Interviewer: A tyrosine sits at the heart of this site, on a helix beside an exposed strand of a DUF1257 domain-containing protein from Pseudomonas.

The target is: MSHIVKGQVTVAYSDAVVFKTALAELGIVLTNERLYRVMVGYTTERYDLVLQHPERPQFRLGFNLEDGRYMPYQEHYGDVGEWTRRVSAELADMYLAQHYAAALRAENYQVEIRRENGHLEVIAEEAVW

The starting minibinder, 63 residues long, is: QRKRIRVRVDSAGAKDPDLLVEALKPVLEIIRRPDEPGTFRVEAQRGGELARLEIEVEYRPER

Computed backbone of the complex, before any changes:
């Protein structure tokens, strides 16, 4: 039976700017939107942010801002659940990479994020004018 | 010479992304050391969860 499950408290995102940047790298970012329950349909509830799969509009991962942190809400069943688990792992990596990139840019480095052998790498070089 | 920094991002096994963000401060301290190329390991720990990051610092010729 399908249910939207709230993520554990320890899987949360506190920097809204970095978080939204990371979401935008992984899919379509919606605001105040519904999730989809497998075999039930779209929820009555709306979530503060929703990450939608670029090509599958029913594949959605939701987030509500609670006590200064974005808390995840997700479908666990079927292919939707498989995608939400995979993209959640990718989001954690991207959130961290974007944090490091922002901090290095503040130190006047030219920064890119690159995928190498299945991992993200933050590559920074001293700026040259 | 131009400083280049590479940070490998791997949150696999970490359940709290903010734990790995807290490792950012010691990463910045390593990066600010102007004359020490090499590979550095940074560790962050919270509630028994350990995360380890590798940072590579090198200096490239300008030309």
């Amino acid at each position: 039976m399908s249910h939207i499950v709230k993520g554990q408290v320890t899987v949360a995102y506190s920097d809204a700017v970095v978080f939204k940047t990371a979401l935008a790298e992984l899919g379509i970012v919606l605001t105040n939107e519904r999730l989809y329950r497998v075999m039930v349909g779209y929820t009555t509830e709306r979530y503060d942010l929703v990450l939608q799969h670029p090509e599958r509009p029913q594949f959605r991962l939701g987030f509500n801002l609670e006590d200064g942190r974005y808390m995840p809400y997700q479908e666990h069943y079927g292919d939707v659940g498989e995608w939400t688990r995979r993209v959640s792992a990718e989001l954690a990596d991207m959130y961290l990479a974007q944090h490091y990139a922002a901090a290095l840019r503040a130190e006047n480095y030219q920064v890119e994020i690159r995928r190498e052998n299945g991992h993200l790498e933050v590559i920074a070089e001293e700026a040259v004018w | 010479q131009r400083k280049r920094i590479r940070v490998r991002v791997d949150s696999a096994g970490a359940k709290d992304p903010d734990l790995l963000v807290e490792a950012l401060k010691p990463v910045l301290e390593i990066i600010r050391r102007p004359d020490e190329p090499g590979t550095f390991r940074v560790e962050a720990q919270r509630g028994g969860e350990l995360a380890r990051l590798e940072i590579e610092v090198e200096y490239r010729p300008e030309r």

How do they meet?

Designer: Every structure and binding outcome here is computed, not measured. The binder's first strand pairs with the target's from Leu120 to Glu126, while its helix lies against the target helix. That tyrosine, Tyr100, touches binder Val7, Leu20, Leu24 and Leu53. Each trial alters the best design so far, the incumbent, and only improvements are carried forward.

Interviewer: The first trial combines I5L, V7R and V27W. On the first strand, Ile5 rests against target Tyr109 and Val7 against Tyr100, which the binder's helical Val27 grazes. Does this variant bind less or more avidly than the start?

Designer: Far less avidly, by prediction. No reliable bound arrangement emerges. Burying arginine's charge at position 7 is a plausible cause, but the substitutions cannot be separated.

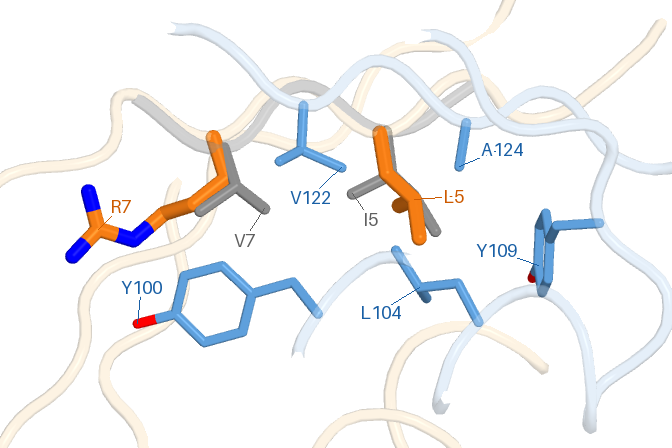
I5L and V7R, with old side chains gray, new ones orange, and target residues including Tyr100, Tyr109 and Val122 blue. Throughout, dashed lines are the polar contacts of just the one model drawn; a bond that most other predictions lack is treated as absent in the text.

Interviewer: Next are K15M, D18E, L28E and R32N. Loop residue Lys15 brushes target Thr10 and Val11. In the helix, Asp18 hydrogen-bonds to target Ser14 and Tyr95, Leu28 touches Ala103, and Arg32 forms a salt bridge with Glu107. Is this a poorer binder?

Designer: Yes, it is predicted to be poorer. Met15 gains a backbone hydrogen bond with target Ala12, but Glu18 and Glu28 disengage, and Asn32 hardly reaches Glu107. The helix's losses probably outweigh the gains.

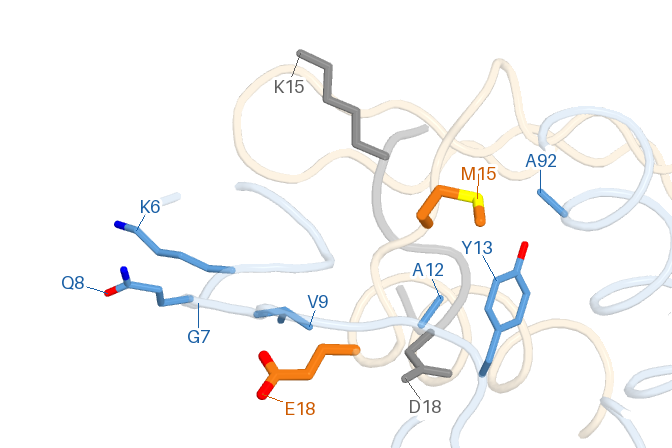
K15M and D18E, with target residues including Ala12, Tyr13 and Ala92.

Interviewer: Helix residue Leu20 lies against target Leu96, and its backbone hydrogen-bonds to Tyr100. Does L20F improve recognition?

Designer: Yes, predicted recognition improves, making this the incumbent. Phe20 keeps both interactions, and binder Arg2 now leans on target Glu125. The larger ring may fill the hydrophobic space between the helices better.

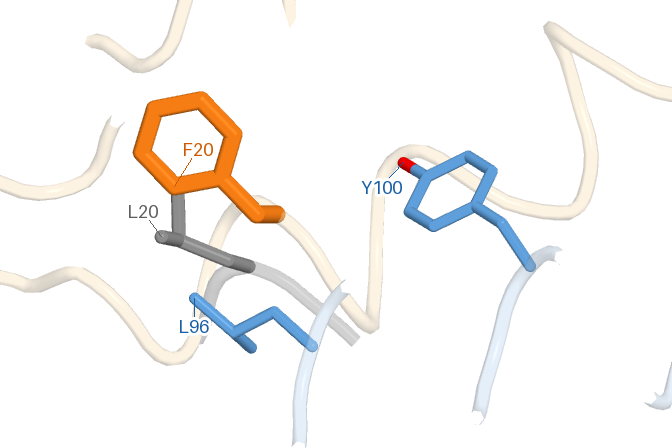
L20F with target Leu96 and Tyr100.

Interviewer: Take R6Q, R32Y and E62L. Strand residue Arg6 and helix residue Arg32 form salt bridges with target Glu121 and Glu107, while Glu62, in the tail, skims Val128. Do these hurt binding?

Designer: Yes, they hurt modelled binding. Gln6 and Tyr32 hydrogen-bond to the same glutamates, Gln6 also touches target Ile123, and Leu62 has no lasting partner. Neutral groups probably replace the charge pairs imperfectly.

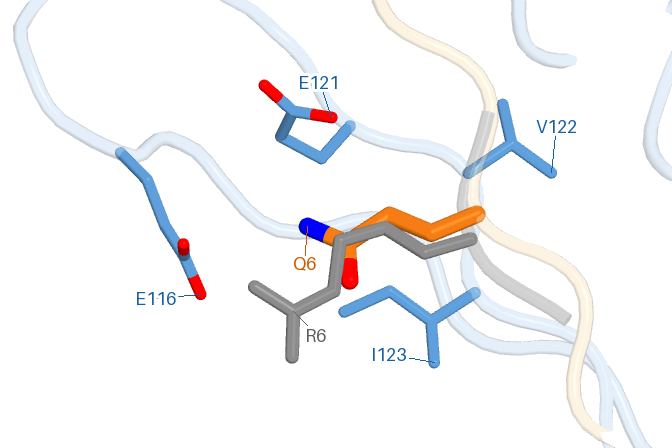
R6Q with target residues including Glu121 and Ile123.

Interviewer: D10P, S11P and A12G alter the loop after the first strand. Target Asp93 faces the like charge of binder Asp10, hydrogen-bonds with Ser11 and just meets binder Ala12. Would this variant bind better or worse?

Designer: Far better in the prediction, and it becomes the incumbent. Pro10 settles against target Leu96. Pro11 loses serine's bonds, but the backbones of Gly12 and Gly13 now bond to Asp93. Removing repulsion and reshaping the loop may both contribute.

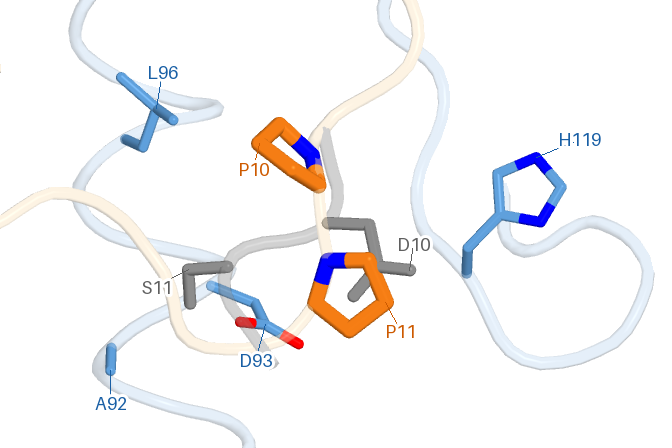
D10P and S11P with target Ala92, Asp93, Leu96 and His119.

Interviewer: The binder's terminal Gln1 only grazes target Glu126. Suppose Q1L were introduced. What would happen?

Designer: Predicted binding would weaken sharply. Leu1 still grazes Glu126, while distant binder Val9 loses packing with target Asp93 and Leu96, and Pro10 with Leu96. The local contacts do not explain so large an effect.

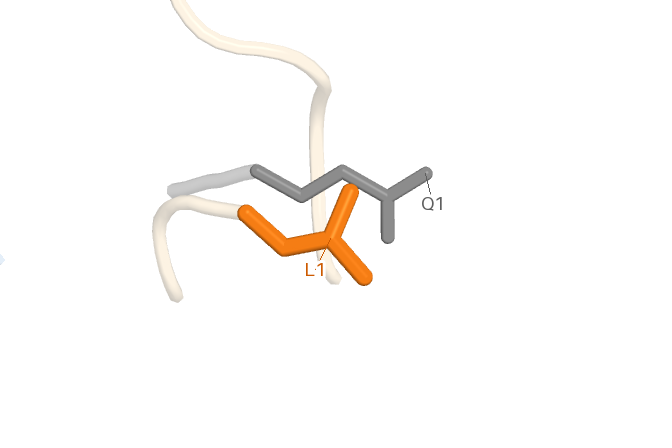
Q1L, with no target residue near enough to draw.

Interviewer: Strand residue Val7 touches target Tyr100 and pairs backbones with Val122. Does V7A bind less or more avidly than the incumbent?

Designer: Far less avidly, as computed. Ala7 keeps the backbone pairing but no longer reaches Tyr100. This suggests that strand pairing needs support from a side chain covering the ring.

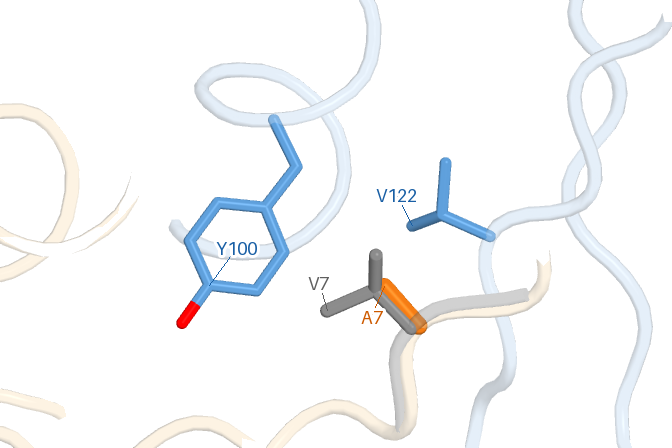
V7A with target Tyr100 and Val122.

Interviewer: Consider I5V, V9F, F20Y and R32G. On the strand, Ile5 meets target Tyr109, and Val9 nestles among Asp93, Leu96, Ala97, Tyr100 and Leu120. On the helix, Phe20 touches target Leu96 and Tyr100, and Arg32 pairs with Glu107. Is the variant a poorer binder?

Designer: Yes, poorer by prediction. Val5 loses Tyr109 and Gly32 loses the salt bridge. Phe9 shifts its packing toward target Val122, while Tyr20 keeps Leu96 and bonds to Tyr100 through its backbone. Lost contacts or crowding could be responsible.

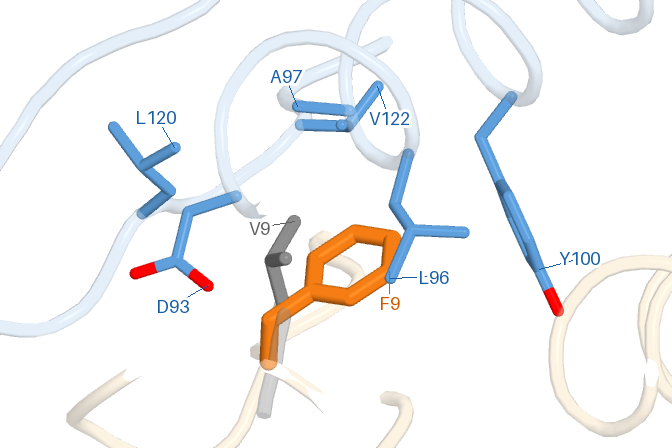
V9F with target residues including Leu96, Tyr100, Leu120 and Val122.

Interviewer: Now come K15A, T39P, E49R and L53V. Loop residue Lys15 shares a backbone bond with target Ala12. Thr39 and Glu49, on the second and third strands, have no stable target contact, and third-strand Leu53 touches Tyr100. Does recognition improve?

Designer: Yes, modelled recognition improves, and all four are kept. Val53 still touches Tyr100, while the other three make no lasting contact. Binder Pro17 gains target Val11 and Leu96, and Asp18 bonds to the backbone of target Ala12, though some packing around the binder's loop disappears. The helix may seat better, but no single substitution can take credit.

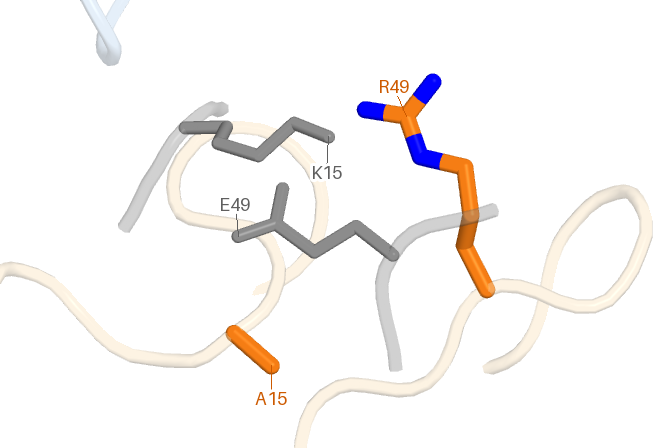
K15A and E49R, with the old binder overlaid on the new pose and no target residue near enough to draw.

Interviewer: Loop residue Gly13 bonds through its backbone to target Asp93. Does G13A hurt binding?

Designer: Yes, it is predicted to hurt. Ala13 keeps that bond, but binder Arg6 loses its bridge to Glu121, and Asp18 its bond to target Ala12. The turn may favor backbone angles that glycine adopts more easily.

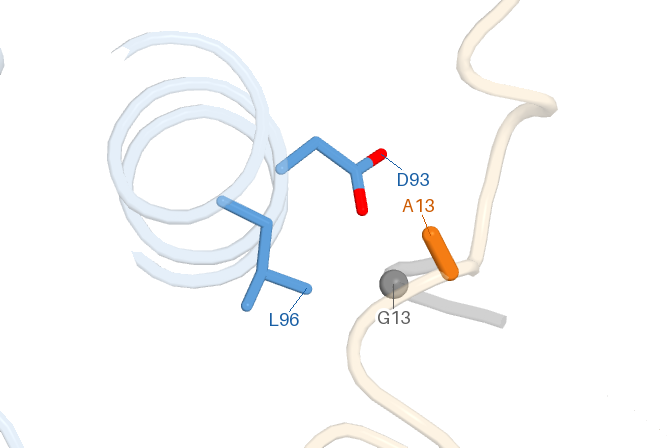
G13A with target Asp93 and Leu96.

Interviewer: Arg60, on the third strand, forms a salt bridge with target Glu125. Would R60E bind better or worse?

Designer: Neither; the prediction is about the same, so the incumbent stays. Glu60 now faces a like charge, and binder Arg6 loses its bridge. The pairing at position 60 seems dispensable, perhaps because binder Arg2 and Arg4 also engage Glu125.

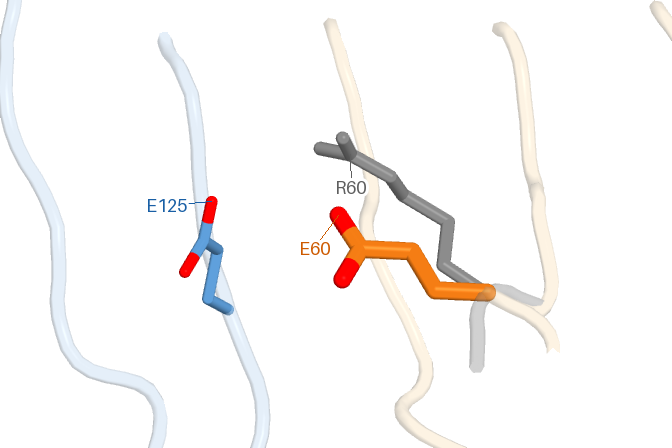
R60E with target Glu125.

Interviewer: Helix residue Pro26 has no regular partner on the target. What would happen with P26R?

Designer: Binding would be expected to weaken. Arg26 finds no partner either, but binder Pro17 trades target Val11 and Leu96 for Ala12, and binder Val9 loses Leu96. Proline may shape the helix in a way that positions other residues.

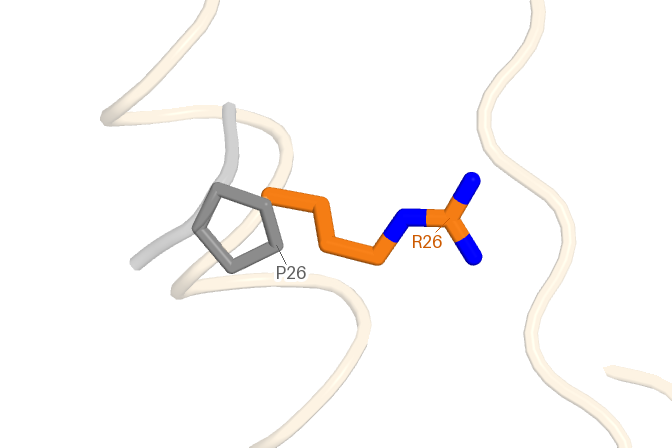
P26R, with no target residue within drawing range.

Interviewer: This trial has Q1K, V7L, A23W and V53L. Terminal Gln1 brushes target Glu126. Strand residues Val7 and Val53 press against target Tyr100, which the binder's helical Ala23 skims. Is binding less or more avid?

Designer: Far less avid, in the model. Lys1 and Trp23 remain marginal, both leucines touch Tyr100, and Leu7 adds packing with target Val122. Binder Phe20 loses its backbone bond to Tyr100. Extra bulk around that ring may displace the helix.

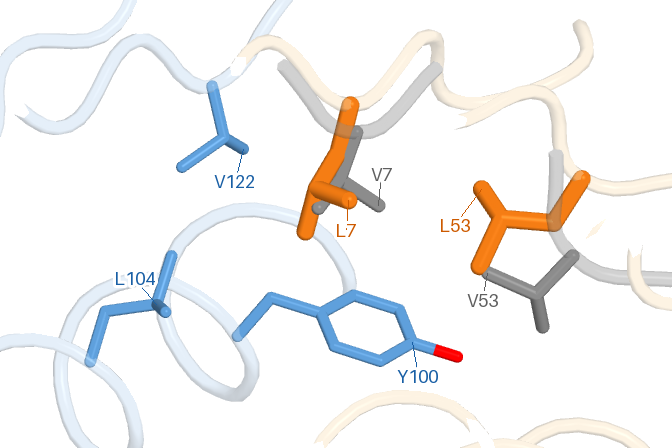
V7L and V53L with target Tyr100, Leu104 and Val122.

Interviewer: Take P10H, P17S, F20Y and I31W. Loop residue Pro10 grazes target Asp93. Along the helix, Pro17 meets target Val11 and Leu96, Phe20 meets Leu96 and Tyr100, and Ile31 meets Leu104 and Tyr109. Is this a poorer binder?

Designer: Yes, it is computed to be poorer. His10 stays peripheral, Ser17 moves to target Tyr95 and His99, Tyr20 keeps its packing without the backbone bond, and Trp31 disengages. Tryptophan may be too large for that patch, though its effect is not isolated.

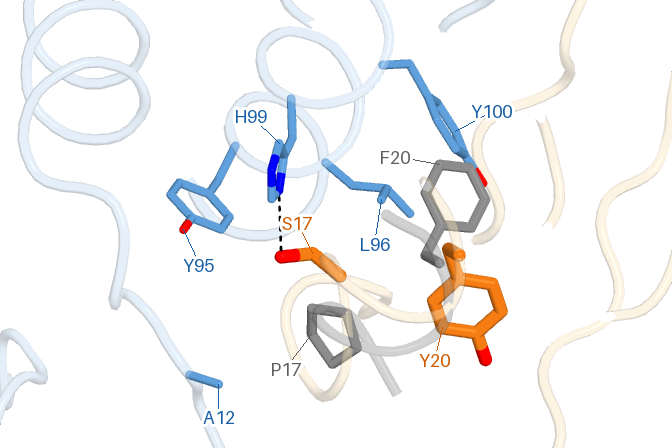
P17S and F20Y, with the old binder overlaid on the new pose, beside target residues including Tyr95, Leu96, His99 and Tyr100.

Interviewer: Next are R2K, I5L, P17W and F20Y. On the strand, Arg2 engages target Glu125, Glu126 and Val128, and Ile5 touches Tyr109. Pro17 and Phe20 have the contacts just described. Does recognition improve?

Designer: No, predicted recognition worsens. Lys2 keeps the Glu125 salt bridge but loses the Glu126 hydrogen bond, and binder Arg4 leaves Glu125. Leu5 adds packing with target Ala124, and Trp17 with Tyr95 and His99, while Tyr20 stops packing against Tyr100. The added contact apparently fails to cover the losses.

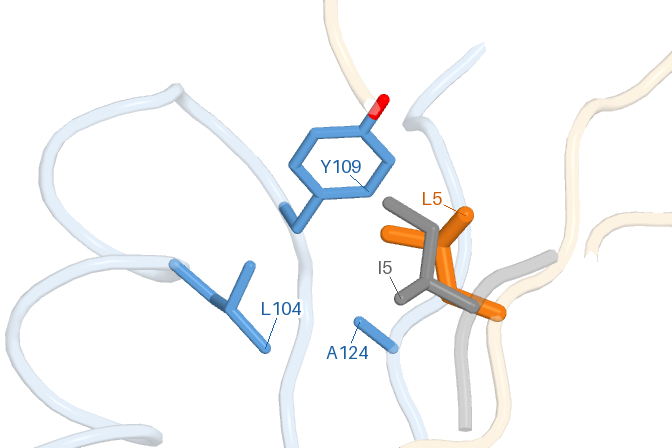
I5L with target Leu104, Tyr109 and Ala124.

Interviewer: Consider I5F, V7L, V21A and L24A. Strand residues Ile5 and Val7 touch target Tyr109 and Tyr100 respectively. On the helix, Val21 meets target His99, and Leu24 spans His99, Tyr100 and Ala103. Do these hurt binding?

Designer: Yes, severely, according to the prediction. There is no dependable pose from which to read contacts. Enlarging the strand's side chains while trimming the helix's may spoil their joint fit.

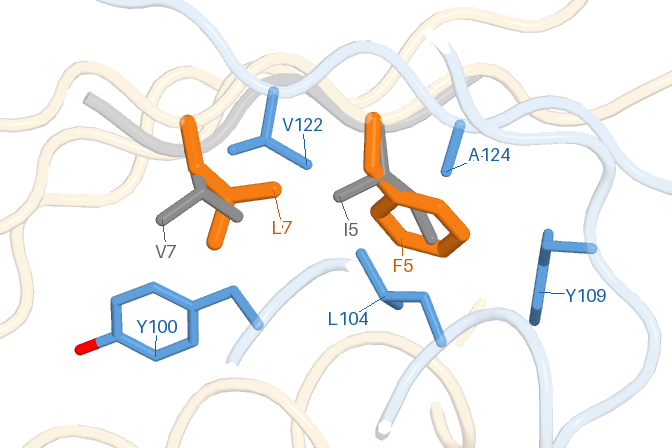
V7L and I5F with target residues including Tyr100, Tyr109 and Val122.

Interviewer: Now K3R, G12S, P34S and P39T. Strand residue Lys3 lies against target Tyr109 and Glu126, and Gly12 in the loop bonds to Asp93. Binder Pro34, in another loop, and second-strand Pro39 lack stable target contacts. Would binding be better or worse?

Designer: Far worse, as modelled. Arg3 gains a salt bridge with Glu126 but leaves Tyr109. Ser12 keeps the backbone bond and touches target Ala92. Binder Val7 loses Tyr100 and Phe20 loses Leu96, which may cost more than the new bridge provides.

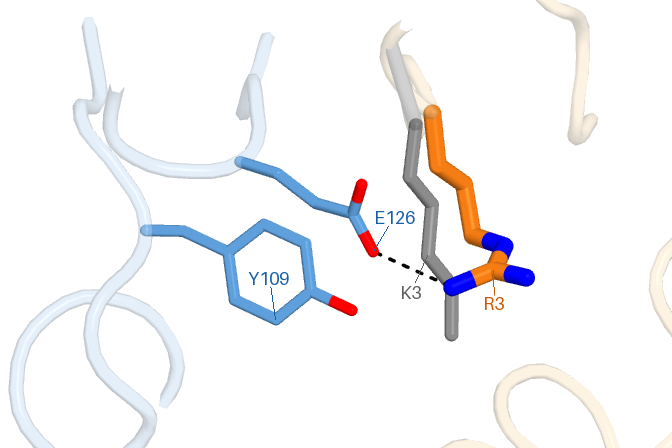
K3R with target Tyr109 and Glu126.

Interviewer: Pro17, early in the helix, rests on target Val11 and Leu96. Suppose P17V were introduced?

Designer: Little change is predicted, and the incumbent stays. Val17 touches target Tyr95 instead, while binder Ala14 picks up target Val11 and Ala92. That repacking may offset the loosening of binder Asp18, Phe20 and Leu24.

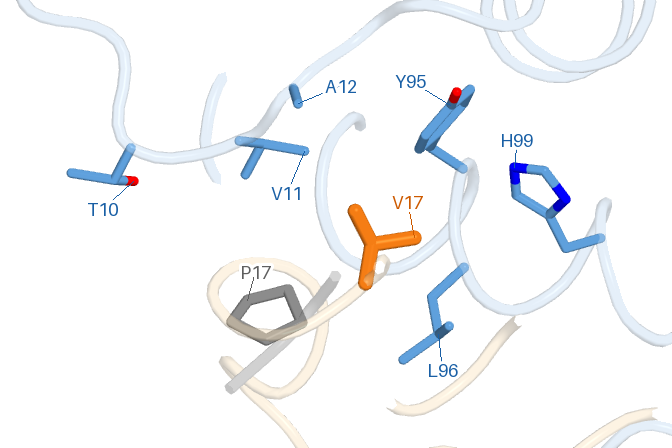
P17V with target residues including Val11, Tyr95 and Leu96.

Interviewer: Take G13A, P26R and E29A together. Loop residue Gly13 bonds to target Asp93, while helix residues Pro26 and Glu29 have no lasting target contact. Does this variant bind less or more avidly?

Designer: Far less avidly, by prediction. None of the new residues holds the target, and binder Pro17 and Asp18 lose their earlier contacts. G13A and P26R each hurt alone, so their costs may compound; the part played by E29A is unknown.

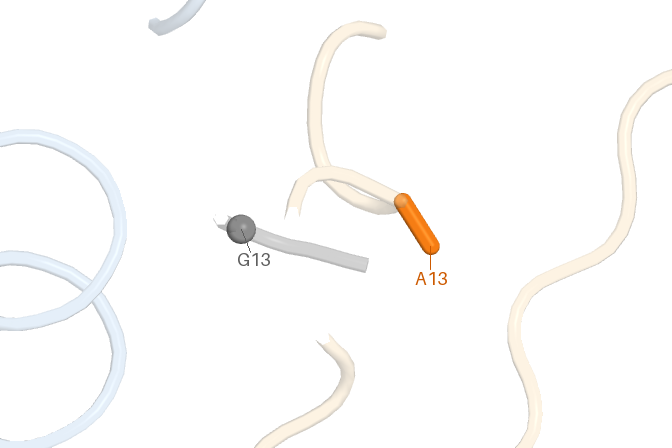
G13A, with the old binder overlaid on the new pose and no target residue near enough to draw.

Interviewer: Which design is best overall?

Designer: The ninth trial's, predicted to bind far better than the start. It carries D10P, S11P, A12G, K15A, L20F, T39P, E49R and L53V.

Its sequence is: QRKRIRVRVPPGGAADPDLFVEALKPVLEIIRRPDEPGPFRVEAQRGGRLARVEIEVEYRPER

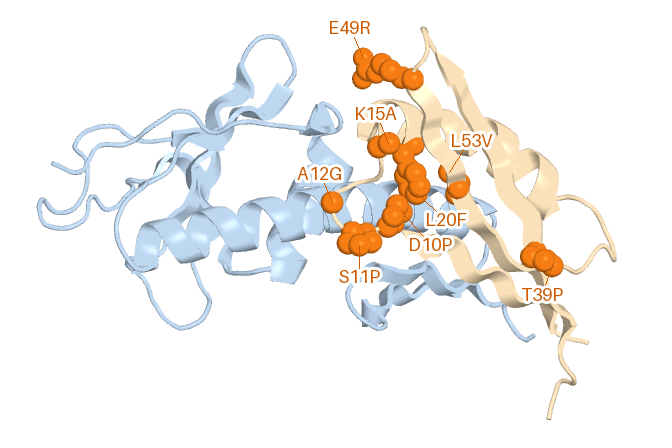
The whole final complex, with the target pale blue, the binder pale orange, and side chains that differ from the start as orange spheres.

Interviewer: What does this target want from a binder?

Designer: The predictions favor a strand paired with target Leu120 to Glu126, carrying branched hydrophobic residues at binder Ile5, Val7 and Val9. Valine at 7, against target Tyr100, has the clearest support. On the binder's helix they favor phenylalanine over leucine at 20, with Val21, Leu24, Leu28 and Ile31 continuing the hydrophobic face. The connecting loop does best as Pro10, Pro11, Gly12 and Gly13, offering backbone hydrogen bonds to target Asp93 with no acid beside it. Binder arginines at 2, 4, 6 and 32 complement the target's glutamates, although none was changed alone.

Positions 17 and 60 tolerate valine and glutamate respectively. The predictions argue against shrinking Val7, enlarging Gly13, putting arginine at 26 or, for unclear reasons, leucine at 1. More tentatively, since the evidence comes from combined substitutions, they discourage charge at 7 and oversized side chains at 5, 7, 9 and 31.